The site on this anti-sigma factor antagonist from a Bacteroidales bacterium posed a problem of mixed chemistry. Its helices exposed hydrophobic side chains, which offered burial but little direction, among hydroxyls, charges and backbone groups that would cost energy to strip of water unless a partner replaced it. The binder was a nanobody, numbered sequentially along its chain, as was the target. All structures and outcomes here were predicted by computer from a modelled interface, and none was measured.

Target: MISINKRDRIDIISINSDRIDALTAENLKNEIARVLNKTHPMVILNLEGVYYIDSTGFGCLLTAYKTARDNYGVLKFACSETKVSESFHILNLNTVFEIFENLEDCIRSFSI

Starting nanobody: EVQLVESGGGLVQAGGSLRLSCVASGITLGLGIMAWYRQPPGNERDWVATILGDLTQYADSVKGRFTVSRDNAKNTLYLQMNSLEPEDTATYYCWDFDENIWGQGTLVTVSS

Predicted structure:
């Protein structure tokens, strides 16, 4: 379901599906949780290639965000797809999540 | 057929309170994303509040005065409005993200 690439101390999760919805969310939630199950996780969820997220999908993202926080870590989002980016804004989730327009900006944000 | 029906609007004096209800039929609300919007007379529809699971977000103009909640046993979304001001006068609409449907609205008039 996911692919993991590491850049320095950052785990970069890519999603091997064009949708995050009721059909994919439970497996995705469990796989992301394994990456977040450590002390001070530094994780990017790269949503490139994801064109649709429904309520269940956004619930999955919220669960991941809370898990990172509970482990004293950071979860940030890279979202380059216009429709999904607009959903974050319409829902005002851009005030809860740290969302970047592309992966490189998101990676850069972990620097002092 | 999926429907949302708002109720609880009316005339109230400034400083007063109202609780709006939005009853869903044809869908189960569950933990899905829902929102409240309002349309002041002669103006565009403005975002008021969003609920996603246990996450709530509010427009700055209503933060601290309004509370969004839901009761899944009654399949109902609520908006508790306290310390109402004349500027809160509007038709209030509930919105379901997944179905992209709106209710017909309920009018709230706040007199000075």
């Amino acid at each position: 379901m996911i692919s993991i690439n590491k850049r320095d101390r950052i785990d970069i999760i890519s999603i091997n599906s064009d949708r995050i919805d009721a059909l994919t969310a439970e497996n995705l939630k469990n796989e992301i949780a394994r990456v977040l199950n450590k002390t001070h996780p530094m994780v990017i969820l790269n949503l490139e290639g994801v064109y649709y997220i429904d309520s269940t999908g956004f619930g999955c993202l919220l669960t991941a965000y809370k898990t990172a926080r509970d482990n004293y870590g950071v979860l940030k989002f890279a979202c380059s797809e216009t429709k999904v980016s607009e959903s974050f804004h319409i829902l005002n989730l851009n005030t809860v999540f740290e969302i970047f327009e592309n992966l490189e900006d998101c990676i850069r944000s972990f620097s002092i | 057929e999926v429907q949302l029906v708002e109720s609880g609007g009316g005339l109230v004096q400034a400083g007063g309170s109202l609780r709006l209800s939005c009853v869903a039929s044809g869908i189960t609300l569950g933990l899905g994303i829902m929102a409240w919007y309002r349309q002041p007379p002669g103006n565009e529809r403005d975002w008021v509040a969003t609920i996603l699971g246990d996450l709530t977000q509010y427009a700055d103009s209503v933060k601290g005065r309004f509370t969004v909640s839901r009761d899944n046993a009654k399949n109902t979304l609520y908006l508790q409005m306290n310390s109402l001001e004349p500027e809160d006068t509007a038709t209030y609409y509930c919105w379901d993200f997944d179905e992209n449907i709106w209710g017909q609205g309920t009018l709230v008039t706040v007199s000075s």

In the starting model, the binder's I33, L52, W95 and F97 covered a hydrophobic patch formed by the target's F58, L62, I90, L91 and L93. At its margins, binder D98 hydrogen-bonded to target S55, and binder D54 formed a salt bridge with target K66. Each design was made from, and compared with, the best so far, the incumbent.

The first design changed Q to R at position 57 in CDR2 and F to Y at position 97 in CDR3. It ranked better and became the incumbent. Arginine, like glutamine, hydrogen-bonded to target T95 and touched V96. Tyrosine kept the ring's contacts with target D54, F58, S87 and L91 while adding hydrogen bonds to S87 and the I53 backbone. These bonds were a plausible source of the gain, although the substitutions were not separated.

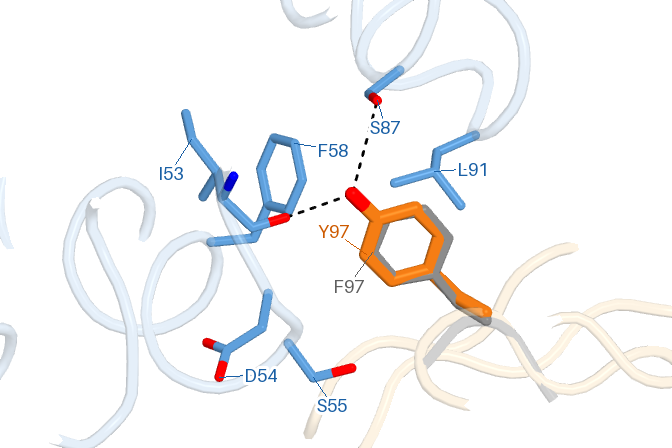
F to Y at position 97 near target I53, F58, S87 and L91, with the old side chain gray, the new one orange and target residues blue. Each close-up shows one of several predicted models, with close polar atoms joined by dashes; the discussion ignores those that don't recur across predictions.

Changing I to W at position 33 in CDR1 had a strongly negative predicted effect. The indole reached target S87 and L93, but no longer rested against S55, and binder L52 lost its contact with L93. The large ring probably crowded an already occupied space.

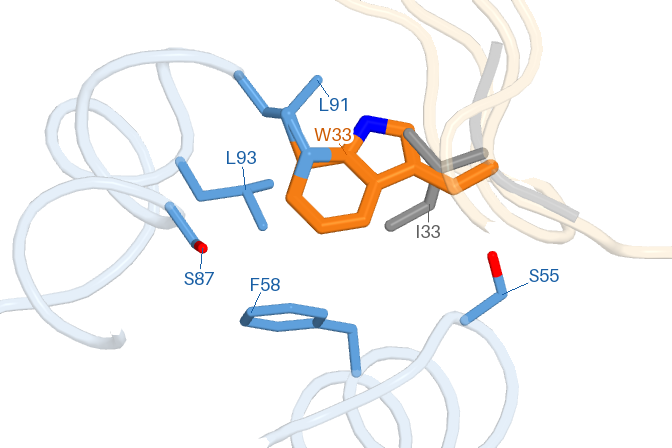
I to W at position 33, with target S55, F58, L91 and L93.

The next design combined I to Q at position 33 with T to I at position 50 in CDR2, and ranked much worse. Isoleucine 33 had lain against target S55, F58 and L91, and threonine 50 had grazed L91. The new complex could not be placed reliably, so neither its contacts nor each substitution's share could be read.

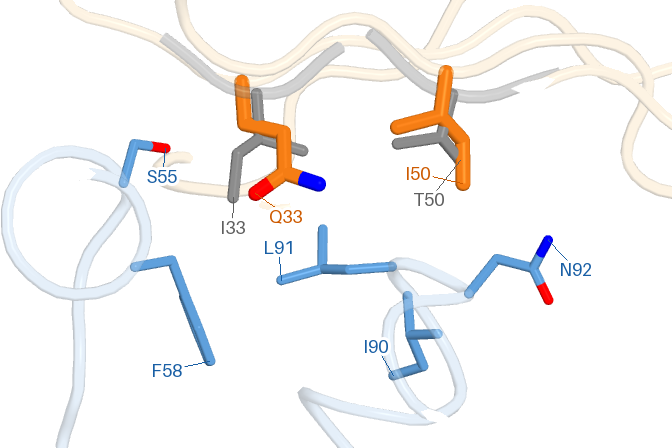
I to Q at position 33 and T to I at position 50, with target F58 and L91.

With L to M at position 55 in CDR2 and Y to F at position 97, the modelled interface deteriorated. Methionine retained target L62 and added L93, while phenylalanine kept the ring contacts but gave up the hydrogen bonds to I53 and S87. This again suggested a role for the hydroxyl, without clearing the methionine.

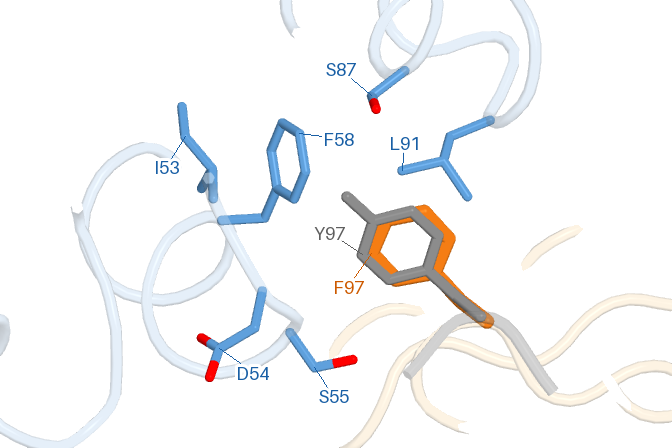
Y to F at position 97, with target I53, F58 and S87.

Two CDR1 substitutions, G to K at position 32 and I to V at position 33, were favored by the calculation and carried forward. Lysine lay against target S55, which glycine had only brushed. Valine preserved isoleucine's contacts, including its backbone hydrogen bond to S55, and binder T50 settled against target L91. The smaller side chain may have allowed a closer approach, or lysine may have supplied the gain.

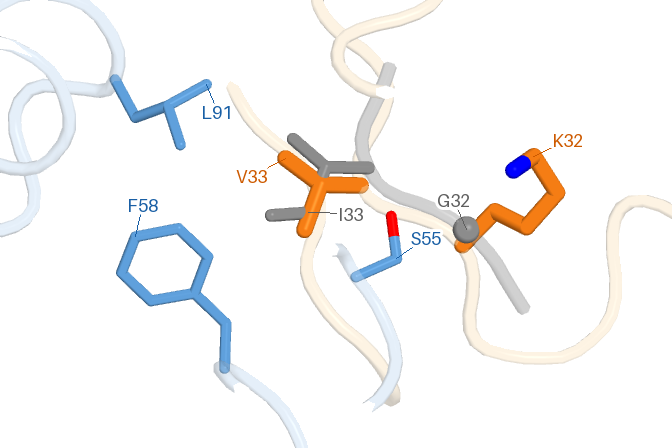
I to V at position 33 and G to K at position 32, with target S55, F58 and L91.

The same positions then took K to Y at position 32 and V to A at position 33, a pair predicted to be harmful. Tyrosine extended from target S55 to G59, but alanine lost both F58 and the backbone hydrogen bond to S55. A lone methyl group may have been too small to seat the loop.

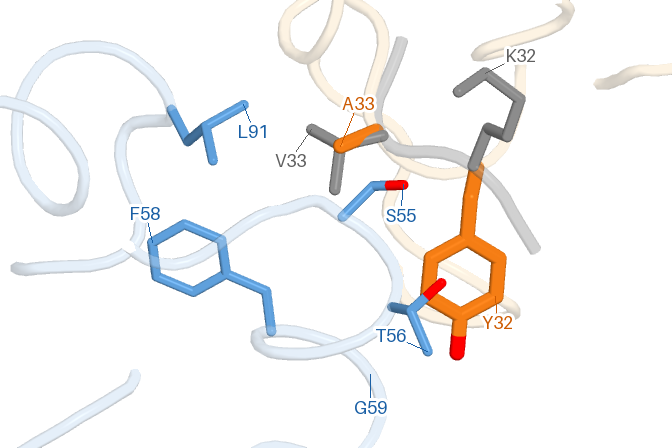
V to A at position 33 and K to Y at position 32, with target S55, F58 and G59.

The modelled interface improved with L to N at position 31 in CDR1 and G to L at position 53 in CDR2, giving a new incumbent. Neither original residue had touched the target consistently. Asparagine only skimmed target S55, whereas leucine covered G59 and L62. A helical glycine leaves room for a partner's side chain, so filling that room was a reasonable but unproven explanation.

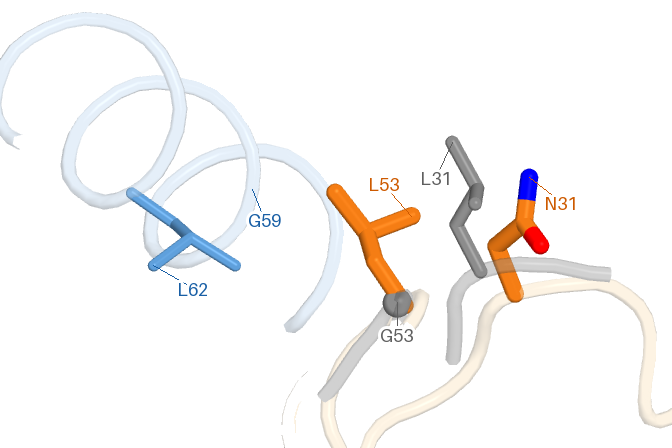
G to L at position 53 and L to N at position 31, with target G59 and L62.

A design with V to T at position 33 and Y to V at position 97 ranked worse. Threonine kept the backbone bond to target S55 but lost F58. Valine 97 touched S55, F58 and L91, yet lacked tyrosine's hydrogen bonds and its reach to D54 and S87. Either the added polarity or the missing ring could have been responsible.

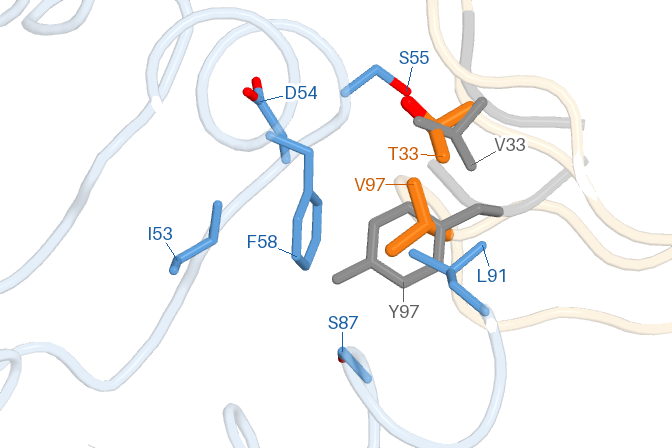
Y to V at position 97 and V to T at position 33, with target I53, F58 and S87.

Substituting G to K at position 30 in CDR1 was predicted to be harmless but no real help, and the incumbent stayed. Neither residue made lasting contact with the target, so the new charge presumably remained in solvent.

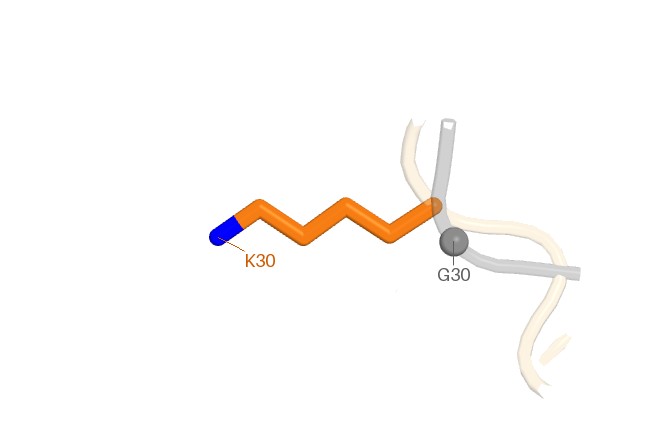
G to K at position 30, with no target residue near enough to be drawn.

On its own, Y to H at position 97 was disfavored by the calculation. Histidine still touched target F58 and L91 and hydrogen-bonded to S87, but lost D54 and the bond to the I53 backbone. Binder D98 gained contacts with target Y52 and D54, while binder L53 left target L62. The shorter ring apparently could not span both of tyrosine's polar partners.

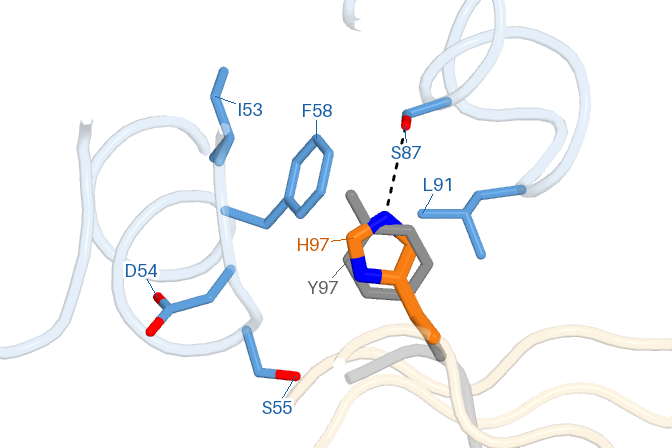
Y to H at position 97, with target I53, D54 and S87.

Trimming L to V at position 53 left the ranking essentially unchanged and was not retained. Valine made only glancing contact with target G59 and L62, while binder K32 gained contact with target S55. Leucine's fuller coverage therefore seemed dispensable, or its loss was offset.

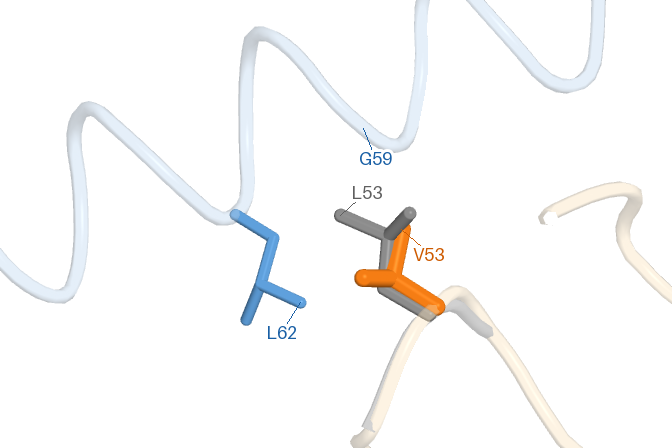
L to V at position 53, with target G59 and L62.

The predicted effect of D to E at position 98 in CDR3 was negative. Both acids hydrogen-bonded to the side chain and backbone of target S55, but glutamate also pressed against target D54. Its extra methylene probably increased repulsion between the carboxylates without adding a hydrogen bond.

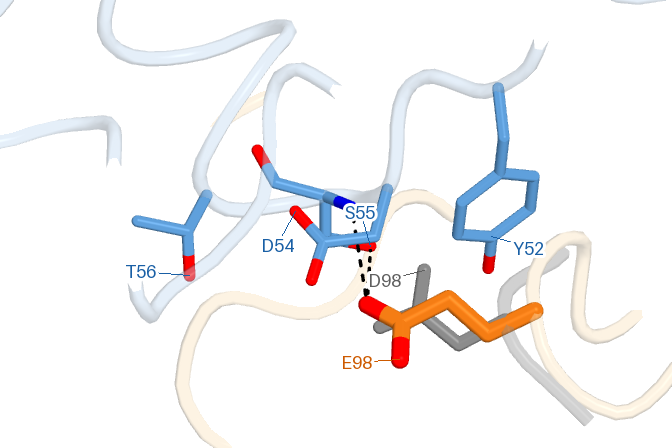
D to E at position 98, with target D54 and S55.

When L to K at position 55 accompanied Y to L at position 97, the modelled interface deteriorated sharply. Lysine abandoned target L62 and V96, and leucine 97 formed neither of tyrosine's hydrogen bonds. Binder Y37 gained target I90, but binder L53 lost L62 and the salt bridge to target K66 disappeared. Both flanks of the interface seemed to have loosened, and neither substitution could be blamed alone.

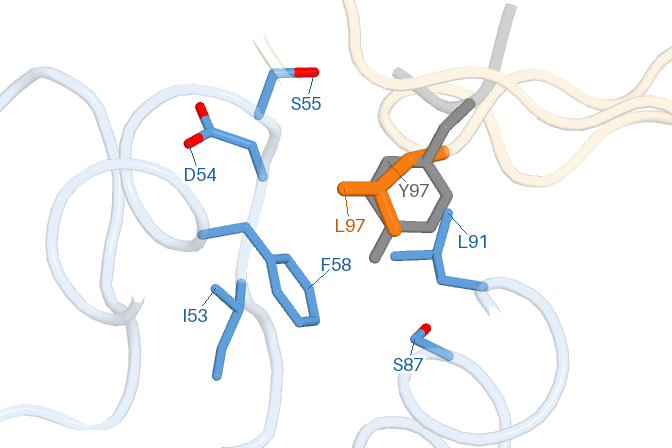
Y to L at position 97, with target I53, F58 and S87.

A single CDR3 substitution, W to F at position 95, was predicted to be helpful and entered the incumbent. Tryptophan had touched target I90 and L91, whereas phenylalanine touched only I90. That loss did not explain the gain, though a smaller ring may have let its neighbors fit more closely.

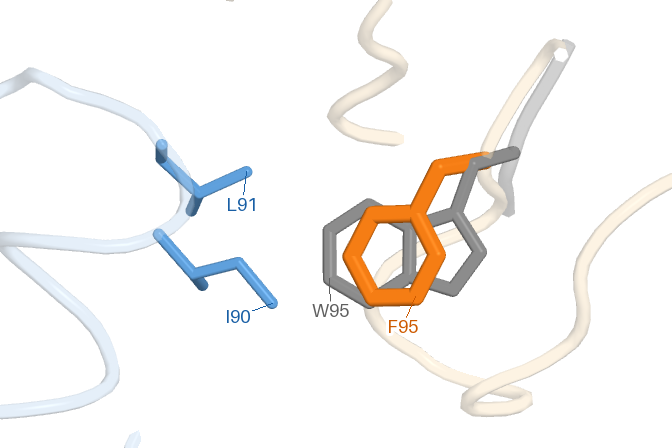
W to F at position 95, with target I90 and L91.

Restoring two starting residues, V to I at position 33 and R to Q at position 57, produced a design that ranked worse. Isoleucine reached target F58, which valine by then no longer touched, and glutamine matched arginine's contacts with T95 and V96. The contacts offered no clear reason for the decline.

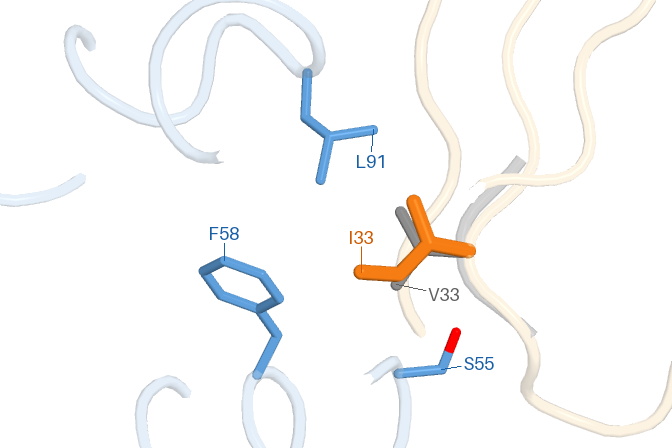
V to I at position 33, with target S55, F58 and L91.

The calculation strongly disfavored T to L at position 50 together with L to Y at position 53. In the incumbent, threonine hydrogen-bonded to the backbone of target L91; leucine lost that bond while adding contact with L93, which binder L52 relinquished. Tyrosine kept target G59 but lost L62. Binder V33 gained target F58 and R57 bonded to the T95 backbone, but D98 neared the like charge of target D54. Added bulk and the lost bond were both plausible causes.

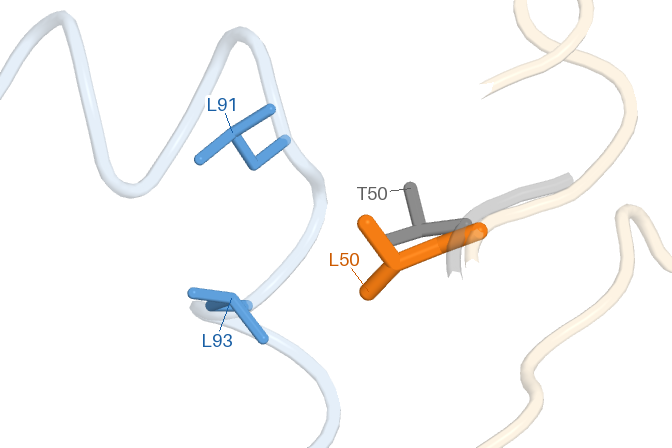
T to L at position 50, with target L91 and L93.

Alone, T to V at position 50 ranked much worse. Valine, nearly the same shape but with methyl in place of hydroxyl, lost the backbone bond to target L91 and scarcely met that residue. Binder F95 also left target I90, and binder D98 approached target D54. The hydroxyl thus appeared to hold the surrounding interface in register.

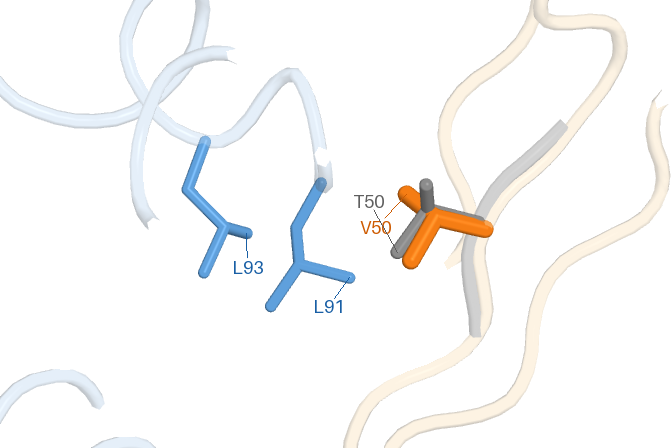
T to V at position 50, with target L91 and L93.

The best design overall was the one that introduced F95, and it also carried N31, K32, V33, L53, R57 and Y97. It ranked far better than the start, with a confidently predicted interface.

Final nanobody: EVQLVESGGGLVQAGGSLRLSCVASGITLGNKVMAWYRQPPGNERDWVATILLDLTRYADSVKGRFTVSRDNAKNTLYLQMNSLEPEDTATYYCFDYDENIWGQGTLVTVSS

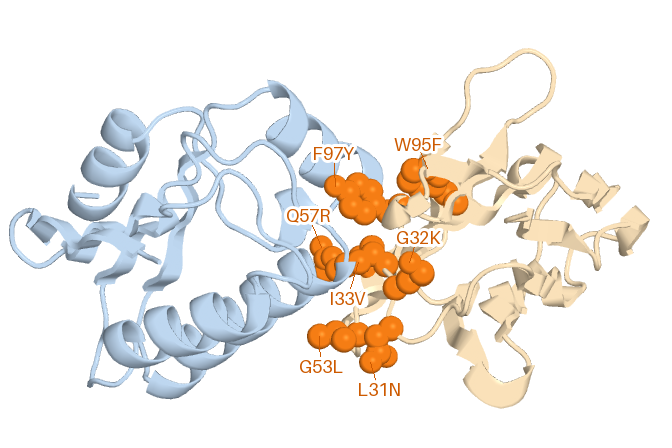
The final complex, with the target pale blue, the binder pale orange and side chains that differ from the start as orange spheres.

The predictions favored a closely fitted hydrophobic center secured by precise hydrogen bonds. On the binder, that meant threonine at position 50 for the target's L91 backbone, tyrosine at 97 to bridge S87 and the I53 backbone, and a short acid at 98 for S55. Moderately sized nonpolar residues suited the rest: valine at 33, leucines at 52 and 55, leucine or valine at 53, and phenylalanine at 95. At the rim, binder D54 paired with target K66, R57 with T95, and framework Y37 with the I90 backbone, though none was varied alone. The calculation disfavored tryptophan at 33 and 95, loss of the hydroxyl at 50, designs without tyrosine at 97, and a longer acid reaching toward the target's D54.